Client: My target is an HPr family phosphocarrier protein from Lachnospiraceae, and the site is mostly loops with a few helix and strand residues alongside.

The target sequence is: MRKEVKVSLGCKSQIVQFINMNSKSSCEIDVQDGHSYIDGKSIVGLLSLNLFKPLDVTVIGDDKKITDLIDSYGSHQLLIG

My starting antibody Fv is: VH: QVQLQESGPGLVKPSETLSLTCTVSGFSVDEHFLHWVRQAPGKGLEWLGVILGDLGLIYNTPFTSRLTISVDTSKNQFSLKLSSVTAADTAVYYCARGNENGMPHWGQGTLVTVSS VL: EIVLTQSPDFQSVTPKEKVTITCRASQSVNSYLHWYQQKPDQSPKLLIKHASTLVSGIPSRFSGSGSGTDFTLTINSLEAEDAATYYCQQIESSDITFGQGTKLEIK

Backbone model:
Amino acid sequence: MRKEVKVSLGCKSQIVQFINMNSKSSCEIDVQDGHSYIDGKSIVGLLSLNLFKPLDVTVIGDDKKITDLIDSYGSHQLLIG
Amino acid sequence: QVQLQESGPGLVKPSETLSLTCTVSGFSVDEHFLHWVRQAPGKGLEWLGVILGDLGLIYNTPFTSRLTISVDTSKNQFSLKLSSVTAADTAVYYCARGNENGMPHWGQGTLVTVSS
Amino acid sequence: EIVLTQSPDFQSVTPKEKVTITCRASQSVNSYLHWYQQKPDQSPKLLIKHASTLVSGIPSRFSGSGSGTDFTLTINSLEAEDAATYYCQQIESSDITFGQGTKLEIK
């Protein structure tokens, strides 16, 4: 299963939280800025993207694990409508 | 209260280095994306670059050889150095805080004149 | 570099009228465009984010629309305090750019 969401990383704490949540998940996470894409568990990869626009995030895994991760994004105010 | 304030010399000689400091309050200087933007007299806004603590730094491409942006966490400040200045670098210089939602917090700006 | 071209450069306007300012990008910026107001001797003030989202505290007479390359800022019933220069800003590319500005004066 897969789900696509848009994420905003507006400060250092949100970047760190995003990587931490992704690293604890068994889901595969792909992040792209419309030009490049990277592994959502890689802080070095993430910092190579244009963080000044919403990022397209694809979460791949079990339905429950996808839902749990996306709910975590929402509770940390990372999701964009 | 989020506040930013620019400081530095108002006059710089051609070929020398323009050096400015932005003192921030109400937030930690290393937590947020912090920008330098300038505005030549009677002209529009020109983005110079952005820093996010020790994580990242992007310079506007035309300035990559002359521009240095740095953070001093102990003083809650970030700085701009622009080398080899000419009259074309005369502008009001702003520091600002902003992310993908725009730049809602600006300093008051400081005029720097490049003149003999 | 993405160039933003605003129209008009200058407009003299009457209070209560509807005012439209355009911003055209040299290539698509999707919806990653912001609008700012700058009054004389003041710092820019963020009005609209992401093409059309009104920033909290900004009067509802301001609105934004567009996507891709063509964007519009609208002031629906101009007030005297709206005399200012308006700038669009794109963040699609990491070399952030602003439009050249549109100056509004009140008759």

Consultant: All structures and binding outcomes here are computed rather than measured. Numbering runs sequentially along each chain. VH meets the target from Ser8 to Ser13, and both VH and VL reach the loop from Asn50 to Pro54.

Client: Suppose VH Val50Ile were present. Would the antibody become a poorer binder?

Consultant: Yes, it is predicted to be poorer. This CDR-H2 position rests against target Phe52 with either side chain, while VH Glu31 loses its packing against target Lys12. Isoleucine adds one carbon, perhaps more than the space beside the ring allows. The starting design remains the running best.

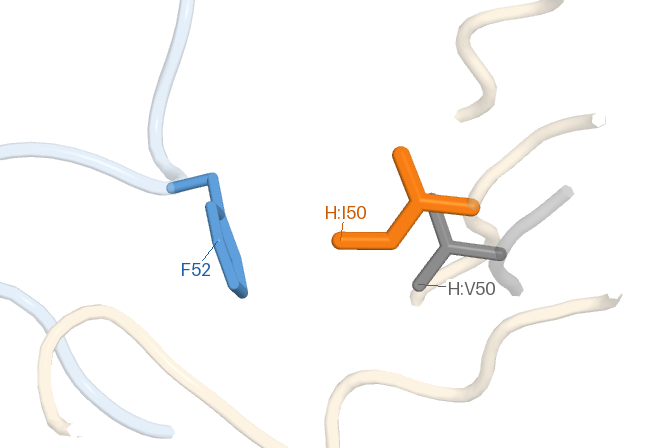
VH Val50Ile beside target Phe52, with the old side chain gray, the new one orange and the target blue. Only one of the repeated predictions is pictured each time, with dashes for its possible hydrogen bonds; the text goes by what most predictions agree on, which may be fewer bonds.

Client: How does VH Glu31Asp + VL Glu92Gln compare with the running best?

Consultant: It probably underperforms. In CDR-H1, Asp31 keeps the hydrogen bonds to target Lys12 and Ser13, but the shorter residue no longer packs against them. In CDR-L3, Gln92 keeps a backbone hydrogen bond to target Asn50, losing the hydrogen bond to target His35 and the salt bridge and packing with target Lys53. Either substitution could be responsible, and neither is kept.

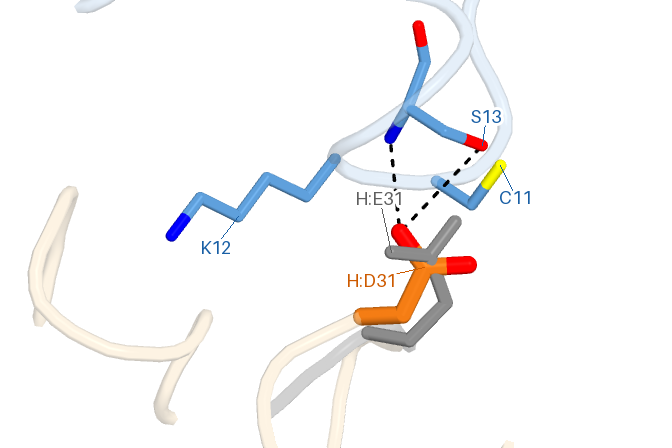
VH Glu31Asp with target Cys11, Lys12 and Ser13.

Client: Does VL Ile96Leu hurt binding?

Consultant: No, it is predicted to help, and it joins the running best. Both side chains only graze target Phe52 from CDR-L3, so the contacts do not explain the gain. Leucine branches farther from the backbone and may simply fit more comfortably.

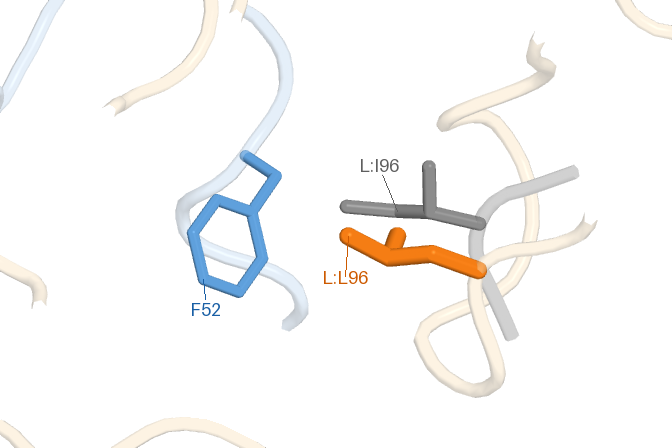
VL Ile96Leu beside target Phe52.

Client: Quick check on VL Ser94Leu: gain, loss, or wash?

Consultant: A predicted wash. Serine hardly reaches target Asn50, whereas leucine lies against it. VL Ile91 also gains packing, and VL Glu92 a backbone hydrogen bond, with target Lys53. Extra contacts need not improve a design, and covering a polar amide with hydrocarbon may offer little. Serine stays.

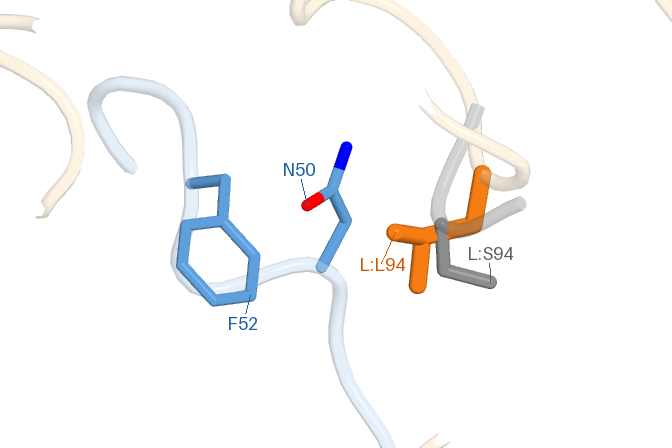
VL Ser94Leu with target Asn50 and Phe52.

Client: Suppose the antibody carried VH Gly56Leu + VL Asp95Leu. Would it bind less well?

Consultant: No, it is expected to bind better, and both substitutions carry forward. Neither original residue has a steady target contact. VH Leu56 now brushes target Leu47, VL Leu95 still has no lasting contact, and neighbouring VL Ser94 settles against target Asn50. Added hydrophobic surface or a shift in CDR-L3 might help, but this mutant cannot separate them.

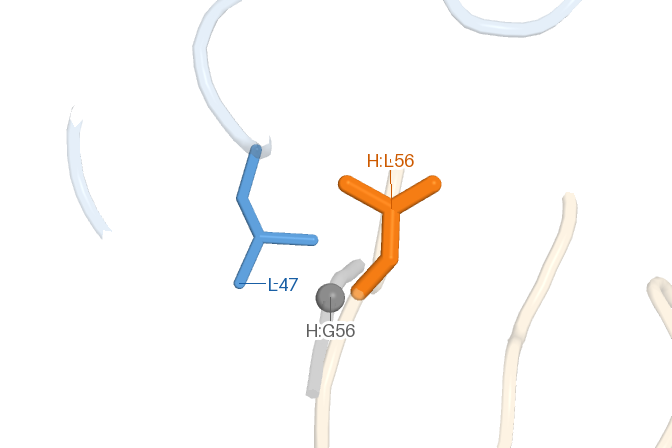
VH Gly56Leu near target Leu47.

Client: Evaluate VL Ile91Asp against the running best.

Consultant: It probably does worse, so it is dropped. Aspartate retains the backbone hydrogen bond to target Asn50 and the packing against target Phe52, and VH Asp30 even gains a salt bridge to target Lys12. The likely cost is taking a negative charge partly out of water to sit against an aromatic ring.

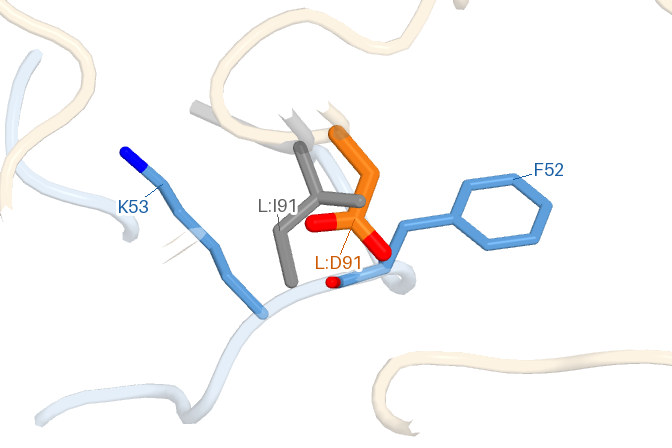
VL Ile91Asp with target Phe52 and Lys53.

Client: Does VH His35Leu + VH Asn99Ser weaken binding?

Consultant: No, predicted binding is essentially unchanged. VH Leu35 contacts target Phe52 as histidine does. In CDR-H3, Ser99 loses the hydrogen bond to the backbone of target Gly10 and only skims that residue. VH Val50 and Glu100 lose their packing with target Phe52, while VL Ile91 gains some with target Lys53. The effects may be small or may offset each other, and the running best stands.

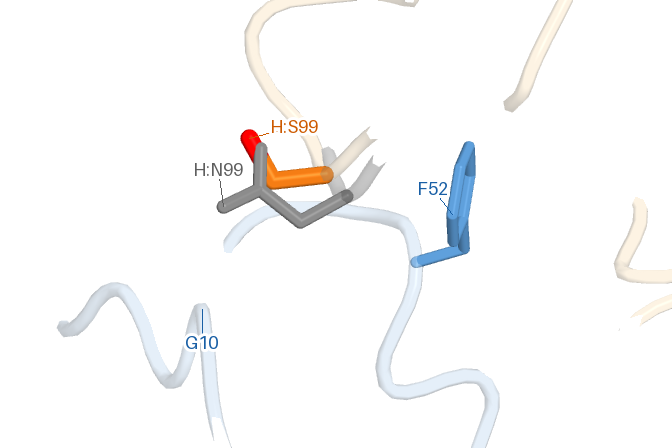
VH Asn99Ser with target Gly10 and Phe52.

Client: VH Glu31Leu + VH Asp54Pro: gain, loss, or wash?

Consultant: A large predicted loss. Leu31 keeps the backbone pairing with target Lys12 and packs there, but gives up the hydrogen bonds to target Ser13 and the contact with Cys11. In CDR-H2, Pro54 loses aspartate's salt bridge to target Lys12. Both substitutions remove polar partners from one patch, and proline may also strain the loop. Their shares are unclear, and both are discarded.

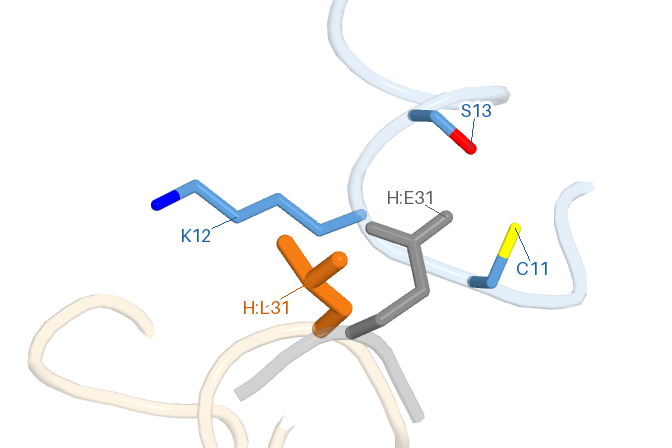
VH Glu31Leu with target Cys11, Lys12 and Ser13.

Client: Suppose VL Glu92Ala were present. Would binding be poorer?

Consultant: No, it is modelled as about as good as before. Alanine keeps the backbone hydrogen bond to target Asn50 but loses the contacts with target His35 and Lys53, including the salt bridge. Those interactions seem to add little overall, perhaps because water competes for them. The running best keeps glutamate.

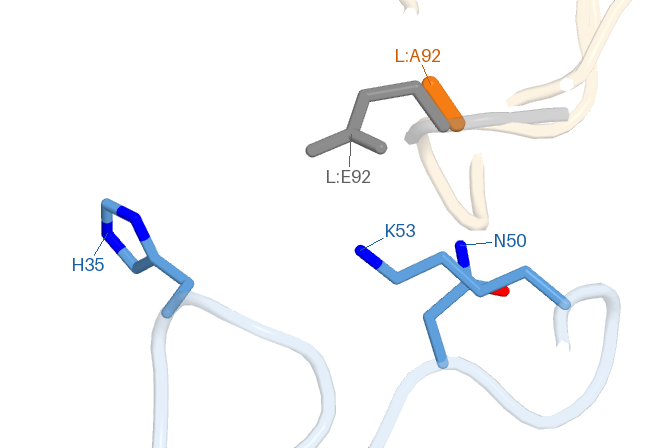
VL Glu92Ala with target His35, Asn50 and Lys53.

Client: How does VH Phe33Val fare against the running best?

Consultant: It probably underperforms by a wide margin. This CDR-H1 phenylalanine spans target Gly10, Leu51 and Phe52, whereas valine reaches only Phe52. VH Leu55 also loses target Leu47, and VH Asn99 its hydrogen bond to target Gly10. A new contact between VL Ser94 and target Phe52 does not make up the difference. The ring appears to bridge the two parts of the site, and it stays.

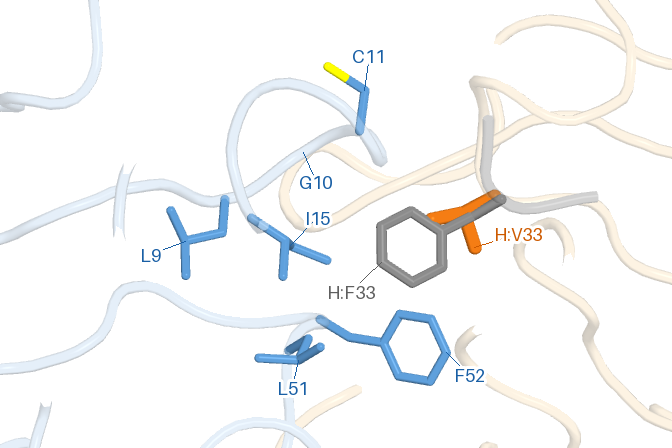
VH Phe33Val among target residues including Gly10, Leu51 and Phe52.

Client: Does VL Ile91Thr hurt binding?

Consultant: No, it improves predicted binding and enters the running best. Threonine preserves the backbone hydrogen bond to target Asn50 and the packing against target Phe52, and adds a hydrogen bond to the Phe52 backbone. It is branched like isoleucine and uncharged unlike aspartate, so it plausibly supplies a polar partner at little cost.

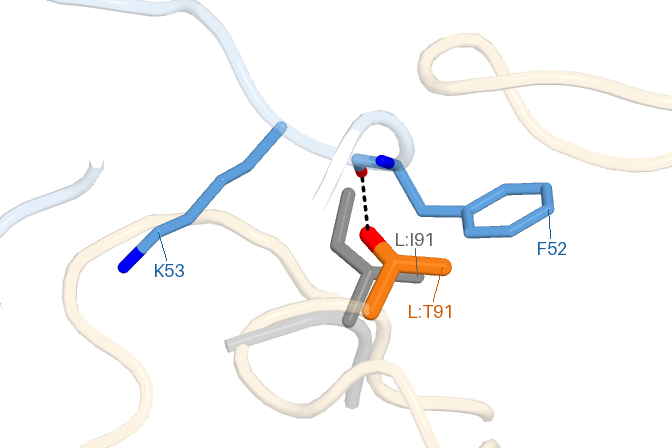
VL Ile91Thr with target Phe52 and Lys53.

Client: Quick check on VH Asp54Glu: gain, loss, or wash?

Consultant: A wash in the predictions, so aspartate stays. The longer glutamate has the same charge but loses the salt bridge to target Lys12 and finds no steady partner on the target. That bridge therefore looks dispensable, and its loss alone is unlikely to explain the earlier mutant containing Pro54.

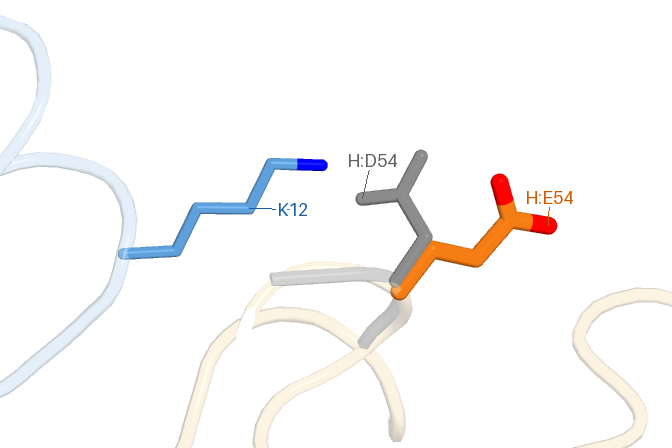
VH Asp54Glu near target Lys12.

Client: Suppose the antibody had VH Glu31Tyr. Would it be a poorer binder?

Consultant: Yes, it is expected to be poorer, and glutamate is retained. Tyrosine keeps the backbone pairing with target Lys12 and lies against Lys12 and Ser13, but loses the Cys11 contact and the hydrogen bonds to Ser13. Bulk apparently cannot replace a carboxylate that accepts hydrogen bonds from both the serine's side chain and its backbone.

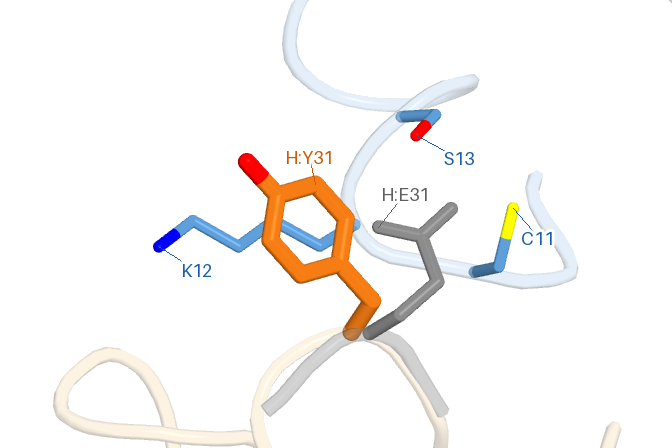
VH Glu31Tyr with target Cys11, Lys12 and Ser13.

Client: Evaluate VH Leu55Tyr + VL Glu92Trp against the running best.

Consultant: It probably falls far short. VH Tyr55 keeps target Lys12 and Leu47 and adds Ile15. VL Trp92 only grazes target Lys53 and Pro54, losing the salt bridge and hydrogen bonds, even the backbone bond to Asn50 that alanine preserves. VH Glu31, Leu52 and Glu100 lose packing with target Cys11, Lys12 and Lys53, respectively. Such scattered losses suggest that added bulk shifts the antibody, though neither substitution can be singled out. Neither is kept.

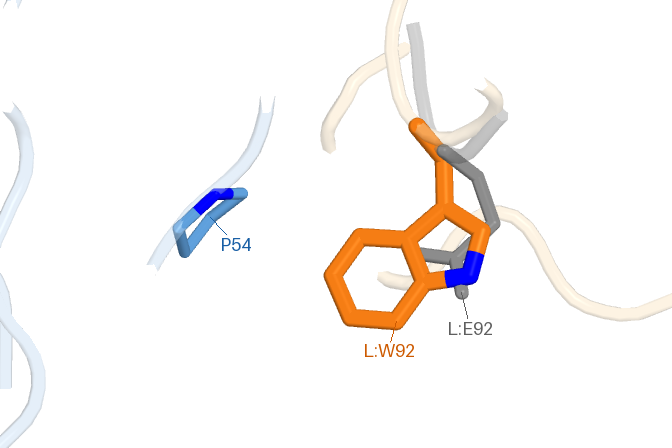
VL Glu92Trp near target Pro54, with the old binder laid onto the new pose.

Client: Does VL Leu96Arg hurt binding?

Consultant: Yes, it is predicted to hurt. In the current running best, Leu96 sits against target Phe52, and arginine does too. A long, charged side chain probably suits this nonpolar setting less well, so leucine stays.

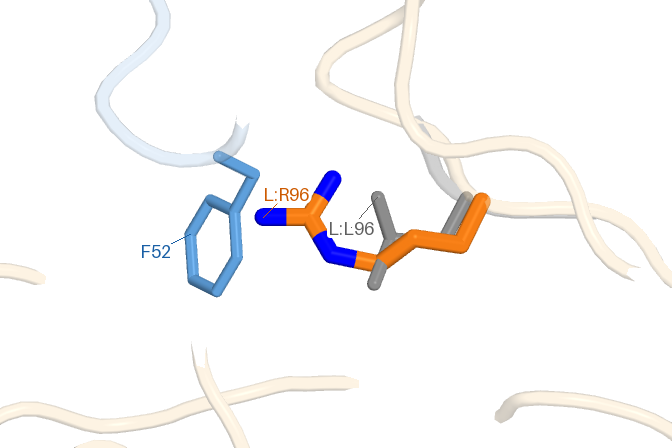
VL Leu96Arg beside target Phe52.

Client: VH Val50Ile on the current running best: gain, loss, or wash?

Consultant: A predicted loss, as before. Both residues contact target Phe52, so the contacts offer no clear cause. The same outcome in two backgrounds supports a tight size limit, and valine stays.

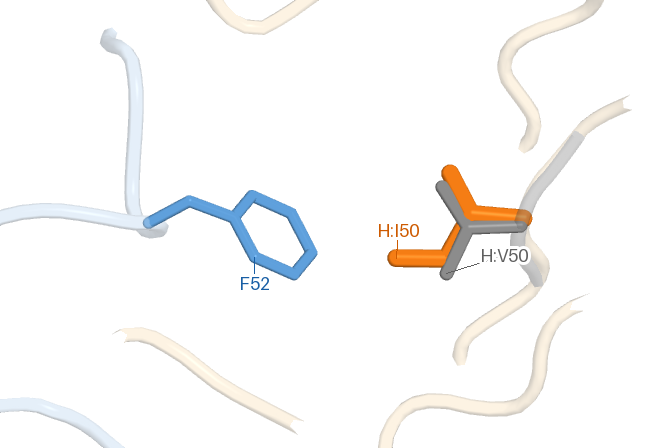
VH Val50Ile beside target Phe52.

Client: Which design is best overall?

Consultant: It carries VH Gly56Leu + VL Ile91Thr + VL Asp95Leu + VL Ile96Leu. It is predicted to be far better than the start, with a confidently modelled interface.

Its sequence is: VH: QVQLQESGPGLVKPSETLSLTCTVSGFSVDEHFLHWVRQAPGKGLEWLGVILGDLLLIYNTPFTSRLTISVDTSKNQFSLKLSSVTAADTAVYYCARGNENGMPHWGQGTLVTVSS VL: EIVLTQSPDFQSVTPKEKVTITCRASQSVNSYLHWYQQKPDQSPKLLIKHASTLVSGIPSRFSGSGSGTDFTLTINSLEAEDAATYYCQQTESSLLTFGQGTKLEIK

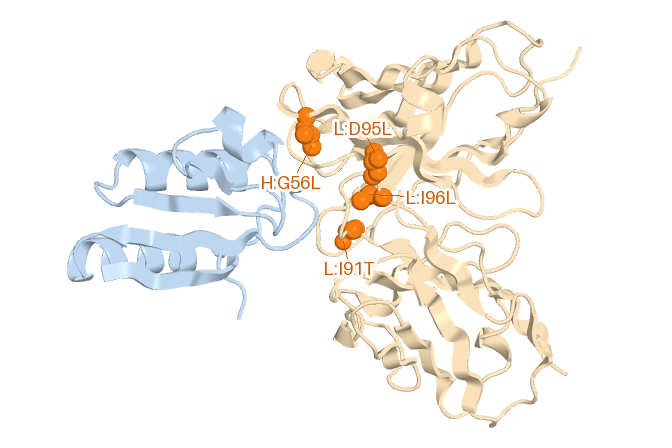
The whole final complex, with the target pale blue, the binder pale orange and side chains that differ from the start as orange spheres.

Client: What does this target want from a binder?

Consultant: The predictions favor a close fit around target Phe52. That means an aromatic ring at VH 33 that also reaches target Gly10 and Leu51, a compact valine at VH 50, leucine at VL 96, and a small neutral hydrogen-bonding residue, threonine, at VL 91. At target Ser13, they favor the hydrogen bonds of VH Glu31. Leucines at VH 56 and VL 95 are favored as a pair, with their separate roles unresolved.

The salt bridges from VH 54 and VL 92 each appear optional, and VL 94 accepts serine or leucine. The predictions argue against aspartate at VL 91 or arginine at VL 96, shrinking VH 33, enlarging VH 50, and trading the hydrogen bonds of VH 31 for bulk. They also disfavor large aromatics placed together at VH 55 and VL 92.